Client: My target is an MmcQ-like protein from the Terrabacteria group: MSNHVDYAQARSYCLSLDDVIEDYPFGIEPLVFKIGDERGKMFALLVRSEPAQISLKCDPDRAEMLREQYPAITAGYHLNKRHWNTIVLDGSVPDEECLALIAHSYDLVRPKRRKA

The starting minibinder has 67 residues: QSDLDYDIGRFFHILERAKRNRKKDPEEFKRRLRMLRYFVLIVGDSLYPEVLEKFKKLLKEMEALDQ

The predicted pose of the binder on its target:
Amino acid sequence: MSNHVDYAQARSYCLSLDDVIEDYPFGIEPLVFKIGDERGKMFALLVRSEPAQISLKCDPDRAEMLREQYPAITAGYHLNKRHWNTIVLDGSVPDEECLALIAHSYDLVRPKRRKA
Amino acid sequence: QSDLDYDIGRFFHILERAKRNRKKDPEEFKRRLRMLRYFVLIVGDSLYPEVLEKFKKLLKEMEALDQ
């Protein structure tokens, strides 16, 4: 029935990534996903609206290009637009791109492996 | 304007109310202060500097009242 990534699918995908914790640092909405413990870095904020909205970290040049390409992708008013985009999950951004953008945010936030 | 922007603004308003009502509801004040500390810890780096400074100012004010 669902023809595009929605709130439940976005949440499920975020939780499928390694070492992810969901939490409500505002007490209620939005739902925040972060990597590791309570000091871990957040990579996604998910708002239960109709359509749902997800805010993701993104490489700055790519973030700007995405905002030019997709009306559904905008800079937030409170989150630093250099690093964060908000996606309205209305189906206009293809599913595989939505999931890739979640994965991109996760990858930017995850600790880099170094043997020292 | 996203719904996330609305949620952040509402959170700030809730915190200000908890500060104003400290004497009437000290347990709610303490709970909201703990939430604000956590919010700054995990969300703060992602906020515009002006927005973060507003939350940090409120945090300092609430911590001063929590003695």
């Amino acid at each position: 029935m669902s023809n595009h990534v929605d709130y439940a699918q976005a949440r499920s995908y975020c939780l499928s990534l390694d070492d992810v914790i969901e939490d409500y640092p505002f007490g209620i909405e939005p739902l925040v996903f972060k990597i590791g413990d309570e000091r871990g870095k957040m990579f996604a904020l998910l708002v239960r609206s109709e359509p749902a909205q997800i805010s993701l970290k993104c490489d700055p040049d790519r973030a700007e290009m995405l905002r030019e390409q997709y009306p559904a992708i905008t800079a937030g008013y409170h989150l630093n637009k250099r690093h964060w985009n908000t996606i309205v999950l209305d189906g206009s951004v293809p599913d595989e791109e939505c999931l890739a953008l979640i994965a991109h945010s996760y990858d930017l936030v995850r600790p880099k492996r170094r043997k020292a | 304007q996203s719904d996330l922007d609305y949620d952040i603004g509402r959170f700030f308003h809730i915190l200000e109310r908890a500060k104003r009502n400290r004497k009437k509801d000290p347990e709610e004040f303490k709970r909201r202060l703990r939430m604000l500390r956590y919010f700054v810890l995990i969300v703060g780096d992602s906020l515009y500097p002006e927005v973060l400074e507003k939350f940090k100012k409120l945090l300092k004010e609430m911590e001063a009242l929590d003695q």

Where do they meet?

Consultant: Binder helices 1 and 2 and the loop after them cover target strands carrying Met42, Leu45 and Trp84, along with two target loops, one around Phe26 and one running from Gly76 to Lys81. Every structure and outcome here is predicted, and none is measured.

Client: The first design is Arg10→Lys. In helix 1, the arginine rests against target Ile28. What happens?

Consultant: Predicted affinity is about the same. Lysine finds no lasting partner, which suggests that the Ile28 contact contributes little. The parent sequence, meaning the best so far, keeps arginine.

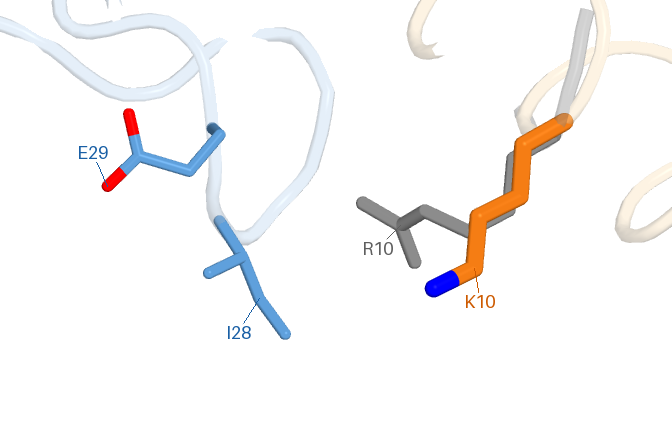
Arg10→Lys beside target Ile28 and Glu29, with the old side chain gray, the new one orange and target residues blue. Only one of the repeated predictions is pictured each time, with dashes for its possible hydrogen bonds; the text goes by what most predictions agree on, which may be fewer bonds.

Client: What about Leu47→Tyr? That leucine, in the loop after helix 2, touches target His78.

Consultant: The design is far less likely to bind, by the model. It has no reliable placement on the target, so any reason is tentative, but the larger ring may not fit. Leucine stays.

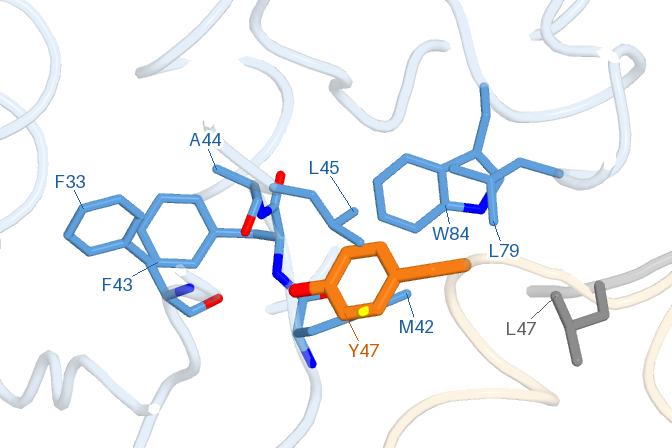
Leu47→Tyr laid onto the parent's pose, near target Met42, Leu45, Leu79 and Trp84.

Client: And Asp7→Ala/Met35→Asn? The aspartate in helix 1 meets target Glu29 and Pro30, and the methionine in helix 2 meets target Phe26.

Consultant: Predicted affinity is higher, and this becomes the parent sequence. Both new residues only graze the target's Phe26 loop. Removing a negative charge beside target Glu29 could relieve repulsion, though neither edit can be credited separately.

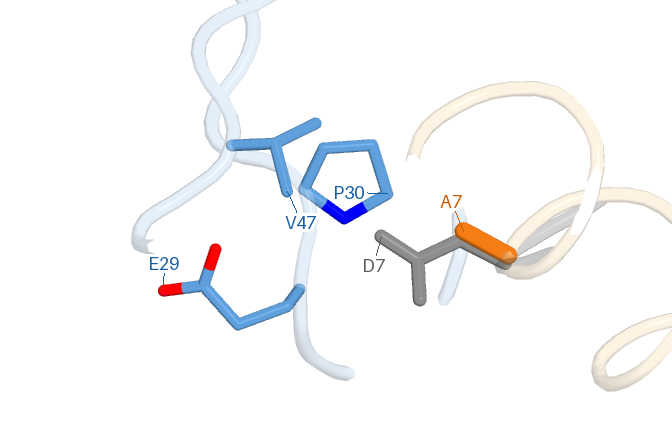
Asp7→Ala with target Glu29, Pro30 and Val47.

Client: Ser46 ends binder helix 2, hydrogen bonding to target Trp84 and, backbone to backbone, to target Asn80. How does Ser46→Leu fare?

Consultant: Predicted affinity is much lower, and no convincing complex emerges. Leucine lacks the hydroxyl and needs more room, so it probably disrupts a close polar fit. The parent sequence keeps serine.

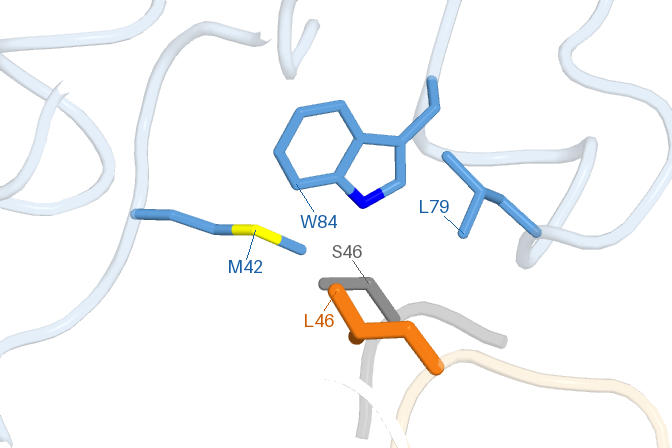
Ser46→Leu with target Met42, Leu79 and Trp84.

Client: Consider Tyr38→Arg in helix 2. The tyrosine lies against target Pro25 and hydrogen bonds to target Asp23 and Lys34.

Consultant: By the model, this design is more likely to bind. Arginine retains the Pro25 contact and forms salt bridges with target Asp23 and Glu38. Those attractions apparently outweigh having the positive Lys34 nearby. The edit is carried forward.

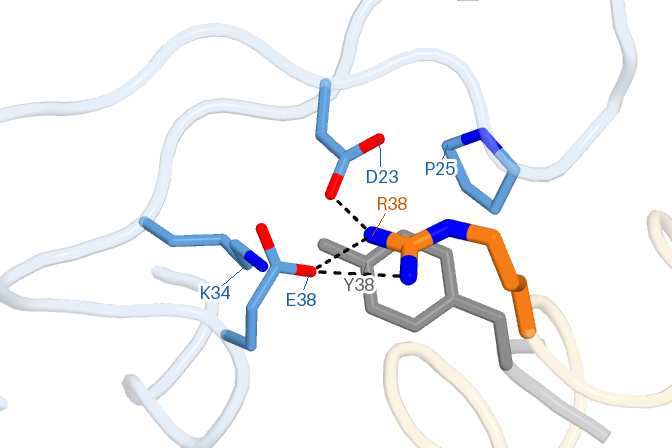
Tyr38→Arg with target Asp23, Pro25, Lys34 and Glu38.

Client: What does Leu4→Gln/Asn35→Gln do? The leucine in helix 1 sits among target Leu45, Val47 and Leu79, while the asparagine skims target Pro25, Phe26 and Gly27.

Consultant: It leaves the binder far less likely to bind, by the model, with no dependable pose. A polar amide on that hydrophobic patch is a plausible cause, although the edit at 35 may contribute. Neither is kept.

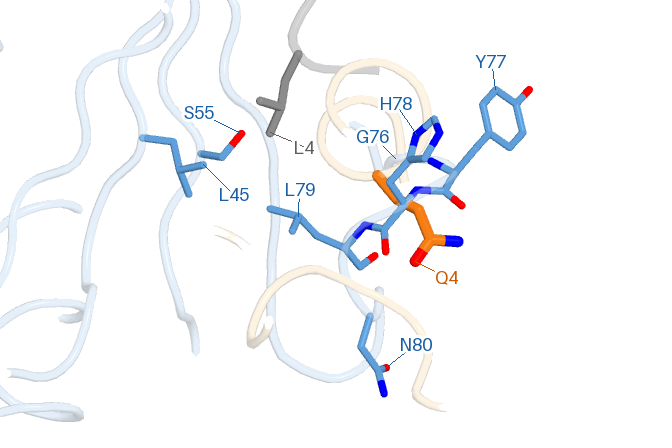
Leu4→Gln laid onto the parent's pose, near target Leu45, Ser55 and Leu79.

Client: How about Ile42→Trp/Val51→Trp? The isoleucine in helix 2 contacts target Pro25, Lys34 and Met42, and the valine in helix 3 contacts target His78.

Consultant: The pair has much lower predicted affinity and is set aside. Binder Trp42 spreads toward target Ile21 and Glu22 and leaves Met42, while binder Trp51 still meets His78. Binder Ser46 loses its bond to target Trp84, and binder Leu47 leaves His78. The added bulk may shift the neighboring interface.

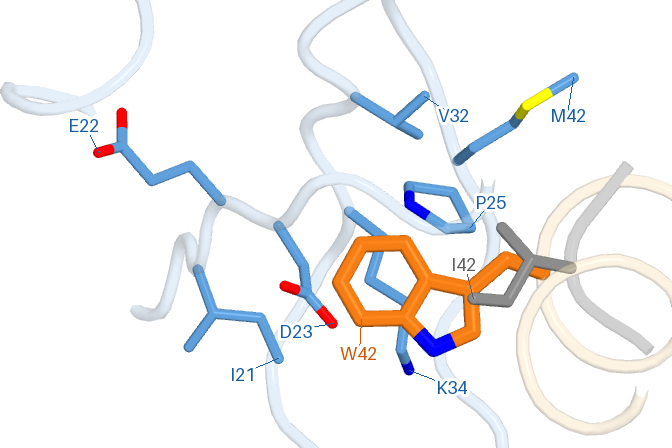
Ile42→Trp with target Ile21, Glu22, Pro25, Lys34 and Met42.

Client: Next is Ile8→Ser/Asn35→Thr. From helix 1, the isoleucine touches both target Phe26 and His78. The asparagine just brushes the Phe26 loop.

Consultant: Predicted affinity is far lower, so the parent sequence stands. Threonine reaches Phe26, but serine keeps only His78, and binder Asp3 loses hydrogen bonds to target Ser49 and Gln53. Serine may be too small and polar to span the two loops, though the pairing leaves the cause uncertain.

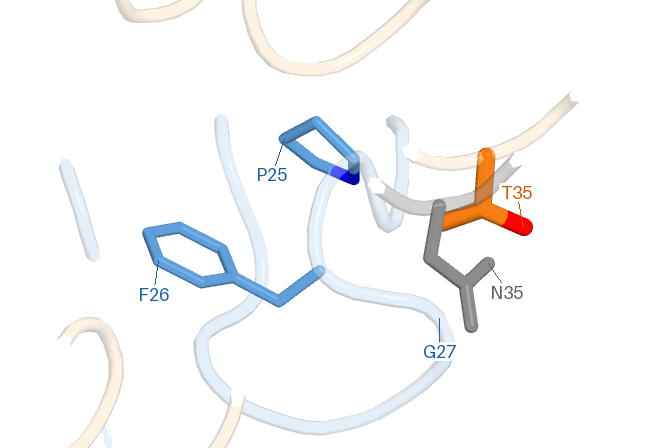
Asn35→Thr with target Pro25, Phe26 and Gly27.

Client: What of Ile42→Leu, where the isoleucine meets target Pro25, Lys34 and Met42?

Consultant: That design is about as likely to bind, by the model. Leucine keeps Pro25 and Lys34 and exchanges Met42 for target Asp23 and Val32. A hydrophobic side chain of equal size seems to serve equally well. The parent sequence retains isoleucine.

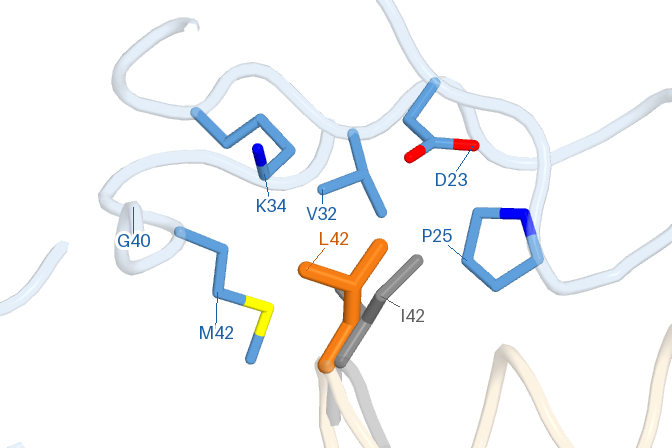
Ile42→Leu with target Asp23, Pro25, Val32, Lys34 and Met42.

Client: And Ile8→Leu/Asn35→Tyr? The isoleucine spans target Phe26 and His78, with the asparagine at the fringe of the Phe26 loop.

Consultant: Together they give much lower predicted affinity, and neither is adopted. Leucine touches the same two residues and tyrosine meets target Gly27, but binder Asp5 loses its bonds to the backbone of target Tyr77 and His78. Either new shape could be nudging helix 1 out of position.

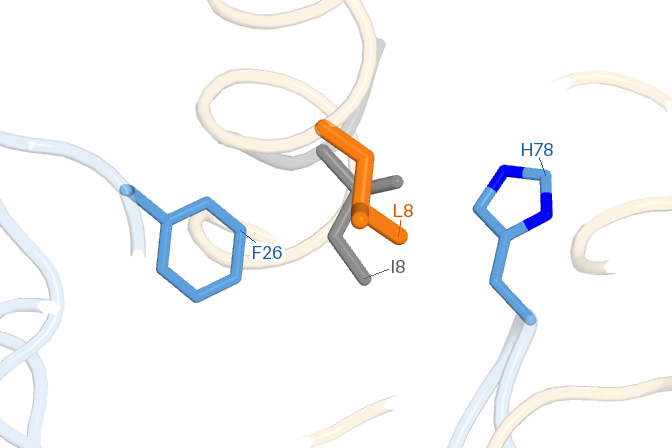
Ile8→Leu with target Phe26 and His78.

Client: Phe39→Leu/Ile42→Tyr changes two residues in helix 2. The phenylalanine leans on target Phe26, and the isoleucine on target Pro25, Lys34 and Met42. What follows?

Consultant: By the model, the design is much less likely to bind, and its placement is uncertain. Losing the contact between aromatic rings, crowding position 42, or both could be responsible. The parent sequence is unchanged.

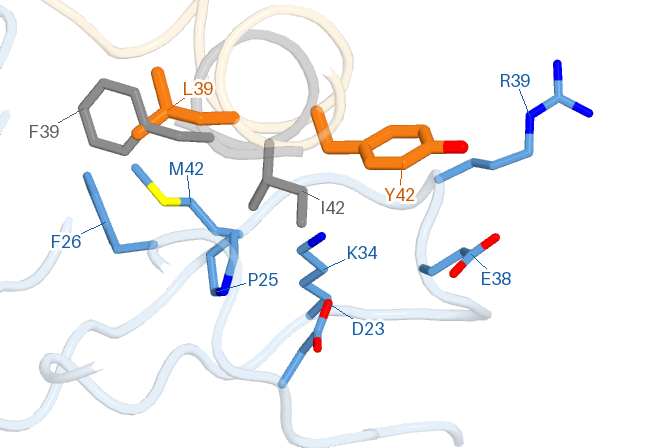
Phe39→Leu/Ile42→Tyr with target Pro25, Phe26, Lys34 and Met42.

Client: What about Asp5→Asn/Tyr48→Trp? The aspartate in helix 1 hydrogen bonds to target His78 and the backbone of Tyr77 and His78. The tyrosine, in the binder's loop, lies along target Tyr77 through Lys81, bonding to the backbone of His78 and Lys81.

Consultant: Predicted affinity is far lower, and both edits are dropped. Of the aspartate's bonds, asparagine keeps only that to the His78 backbone. Tryptophan bonds to the backbone of Tyr77 and His78 but loses target Leu79 and Lys81. The original pair probably matches this loop's shape and bonding groups more closely.

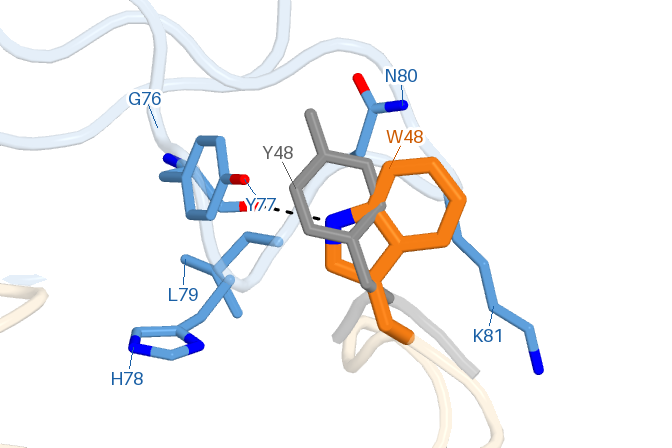
Tyr48→Trp along target Gly76 through Lys81.

Client: Take Asp3→Glu/Asp45→Glu. In helix 1, binder Asp3 hydrogen bonds to target Ser49 and Gln53. In helix 2, binder Asp45 hardly reaches target Lys41.

Consultant: This design is more likely to bind, by the model, and becomes the parent sequence. Binder Glu3 gives up the side-chain bonds, but keeps a backbone bond to Gln53 and lies against target Val47 and Ser49. Binder Glu45 forms a salt bridge with Lys41. Its extra reach is a plausible explanation, though no design isolates it.

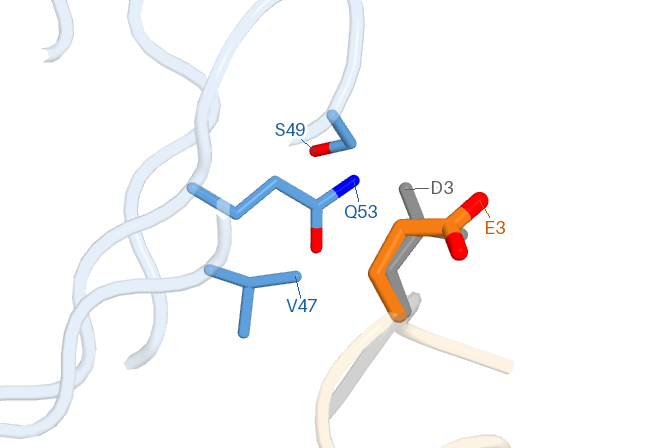
Asp3→Glu with target Val47, Ser49 and Gln53.

Client: How does Asp5→Gln compare? The aspartate touches target Gly76 and hydrogen bonds to target Tyr77 and His78.

Consultant: Its predicted affinity is much lower. Glutamine still touches Tyr77 and His78 but makes none of those bonds, and binder Ser46 loses its bond to target Trp84. As with asparagine, an amide seems a poor substitute for a short carboxylate, whose two oxygens can both accept hydrogen bonds. Aspartate stays.

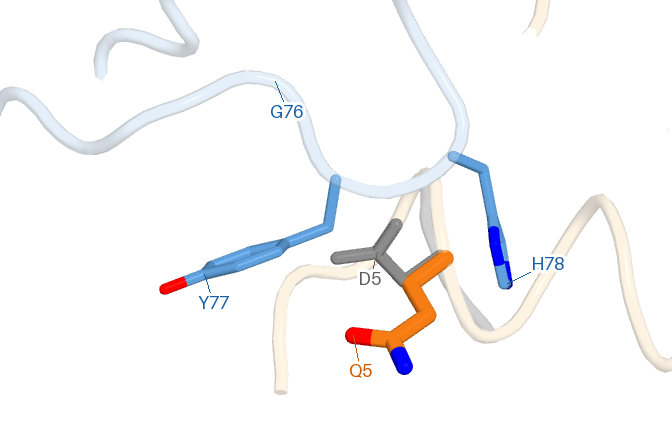
Asp5→Gln with target Gly76, Tyr77 and His78.

Client: And Glu3→Gln/Asn35→Ile? The glutamate rests on target Val47, Ser49 and Gln53, and the asparagine lightly contacts target Tyr24 through Gly27.

Consultant: Predicted affinity is lower, so neither edit is retained. Glutamine preserves the glutamate's contacts, and isoleucine settles against target Phe26 and Gly27. Farther along helix 2, binder Arg38, Ile42 and Ser46 each lose an interaction. Closer packing at 35 might tilt that helix, but the lost charge at 3 could also matter.

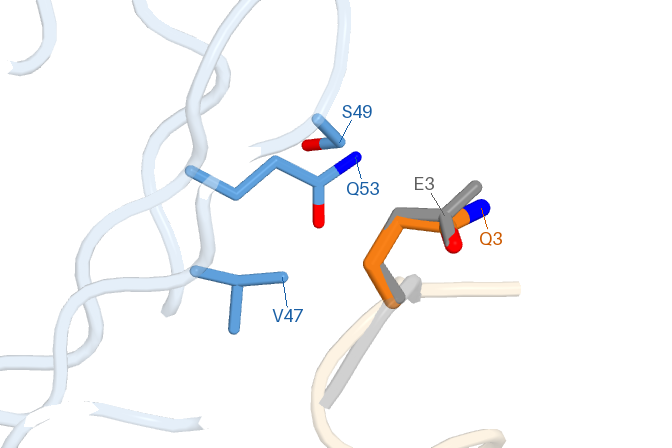
Glu3→Gln with target Val47, Ser49 and Gln53.

Client: In this parent sequence, binder Leu4 touches target Leu45 and Leu79. What does Leu4→His give?

Consultant: A design far less likely to bind, by the model. Histidine touches more residues and hydrogen bonds to target Ser55 and the Leu45 backbone, yet it loses Leu79. Those bonds may not repay the cost of burying a polar ring on a hydrophobic patch. Leucine remains.

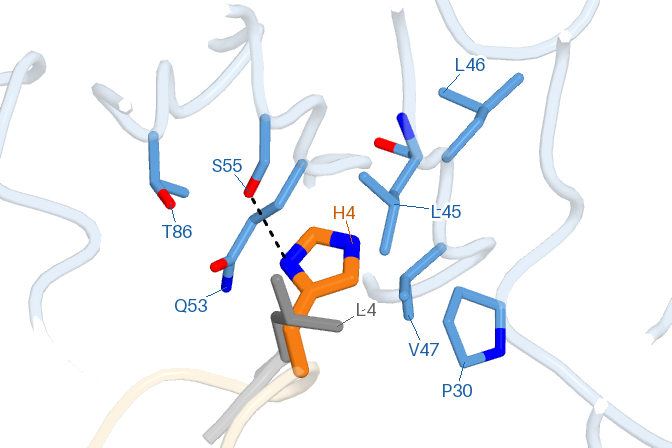
Leu4→His with target Pro30, Leu45, Val47, Gln53 and Ser55.

Client: What about Ser2→Trp? The serine, just before helix 1, has only faint contact with target Gln53 and Thr86.

Consultant: Predicted affinity is far lower, and serine is kept. Tryptophan takes over target Tyr77 from binder Gln1, which instead makes a backbone bond to Gln53. The binder's tip rearranges, but the contacts don't explain so large an effect.

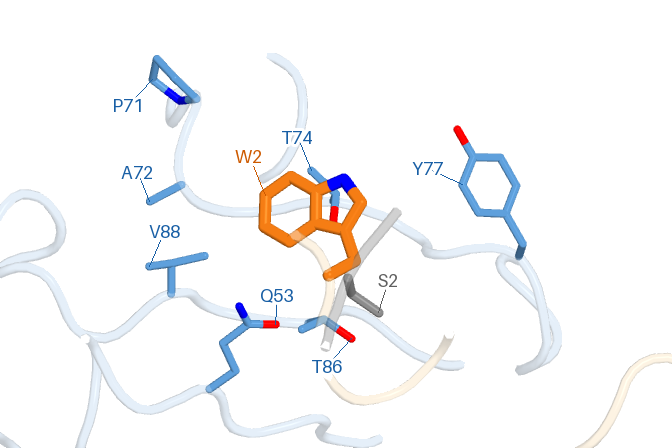
Ser2→Trp with target Gln53, Tyr77 and Thr86.

Client: And Ile8→Leu by itself, where isoleucine bridges target Phe26 and His78?

Consultant: By the model, it is much less likely to bind. Leucine keeps both partners, but binder Asp5 leaves target Gly76, binder Ile42 leaves target Met42, and binder Ser46 loses its bond to target Trp84. Isoleucine's branching near the backbone may help seat the whole binder, so it stays. This edit could also be enough to explain the result for Ile8→Leu/Asn35→Tyr.

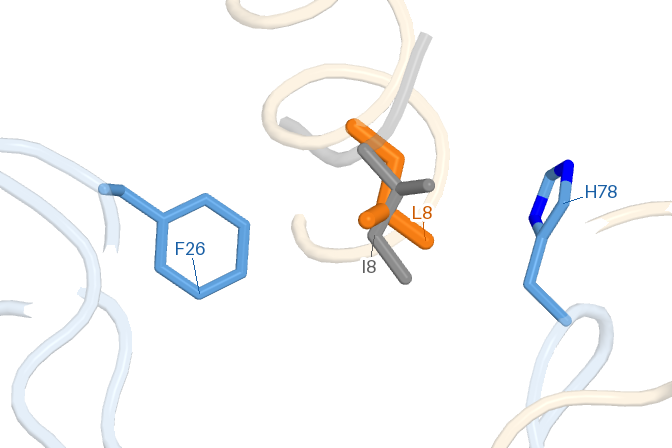
Ile8→Leu with target Phe26 and His78.

Client: Which design is best overall?

Consultant: The one carrying Asp3→Glu/Asp7→Ala/Met35→Asn/Tyr38→Arg/Asp45→Glu. Its predicted affinity is far higher than the starting design's, and its interface is modelled with confidence.

Its sequence is: QSELDYAIGRFFHILERAKRNRKKDPEEFKRRLRNLRRFVLIVGESLYPEVLEKFKKLLKEMEALDQ

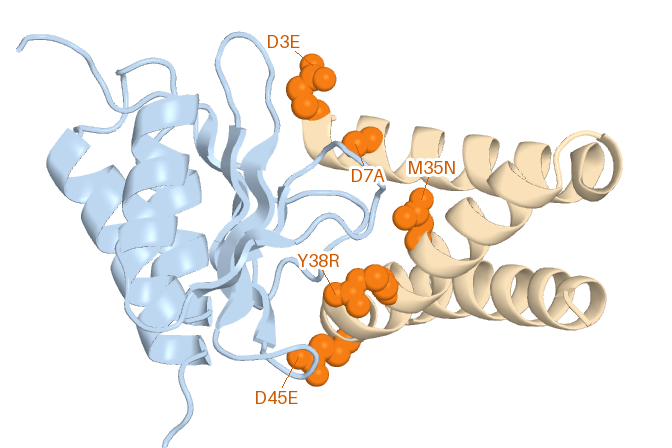
The final complex, with the target pale blue, the binder pale orange and side chains that differ from the start as orange spheres.

Client: So what does this target want from a binder?

Consultant: The predictions favor a closely fitted hydrophobic center. Binder Leu4 covers target Leu45 and Leu79, binder Ile8 spans target Phe26 and His78, and binder Phe11 and Phe39 also meet Phe26. Binder Leu47 and Val51 sit against His78. Leucine can replace isoleucine at binder position 42, but is strongly disfavored at 8.

They also favor precise hydrogen bonding: a short acid at binder position 5 and tyrosine at 48 for the target's His78 loop, and a small hydroxyl at 46 for target Trp84. Around that center, they favor complementary charge, most clearly binder Arg38 facing target Asp23. Binder Glu45 facing target Lys41, and a small neutral residue at 7, fit the same pattern, though both come from paired edits.

The predictions weigh against polar residues at binder position 4, amides at 5, and extra bulk at 2, 46 and 47, and perhaps at 42. They favor preserving the central fit over simply adding contacts.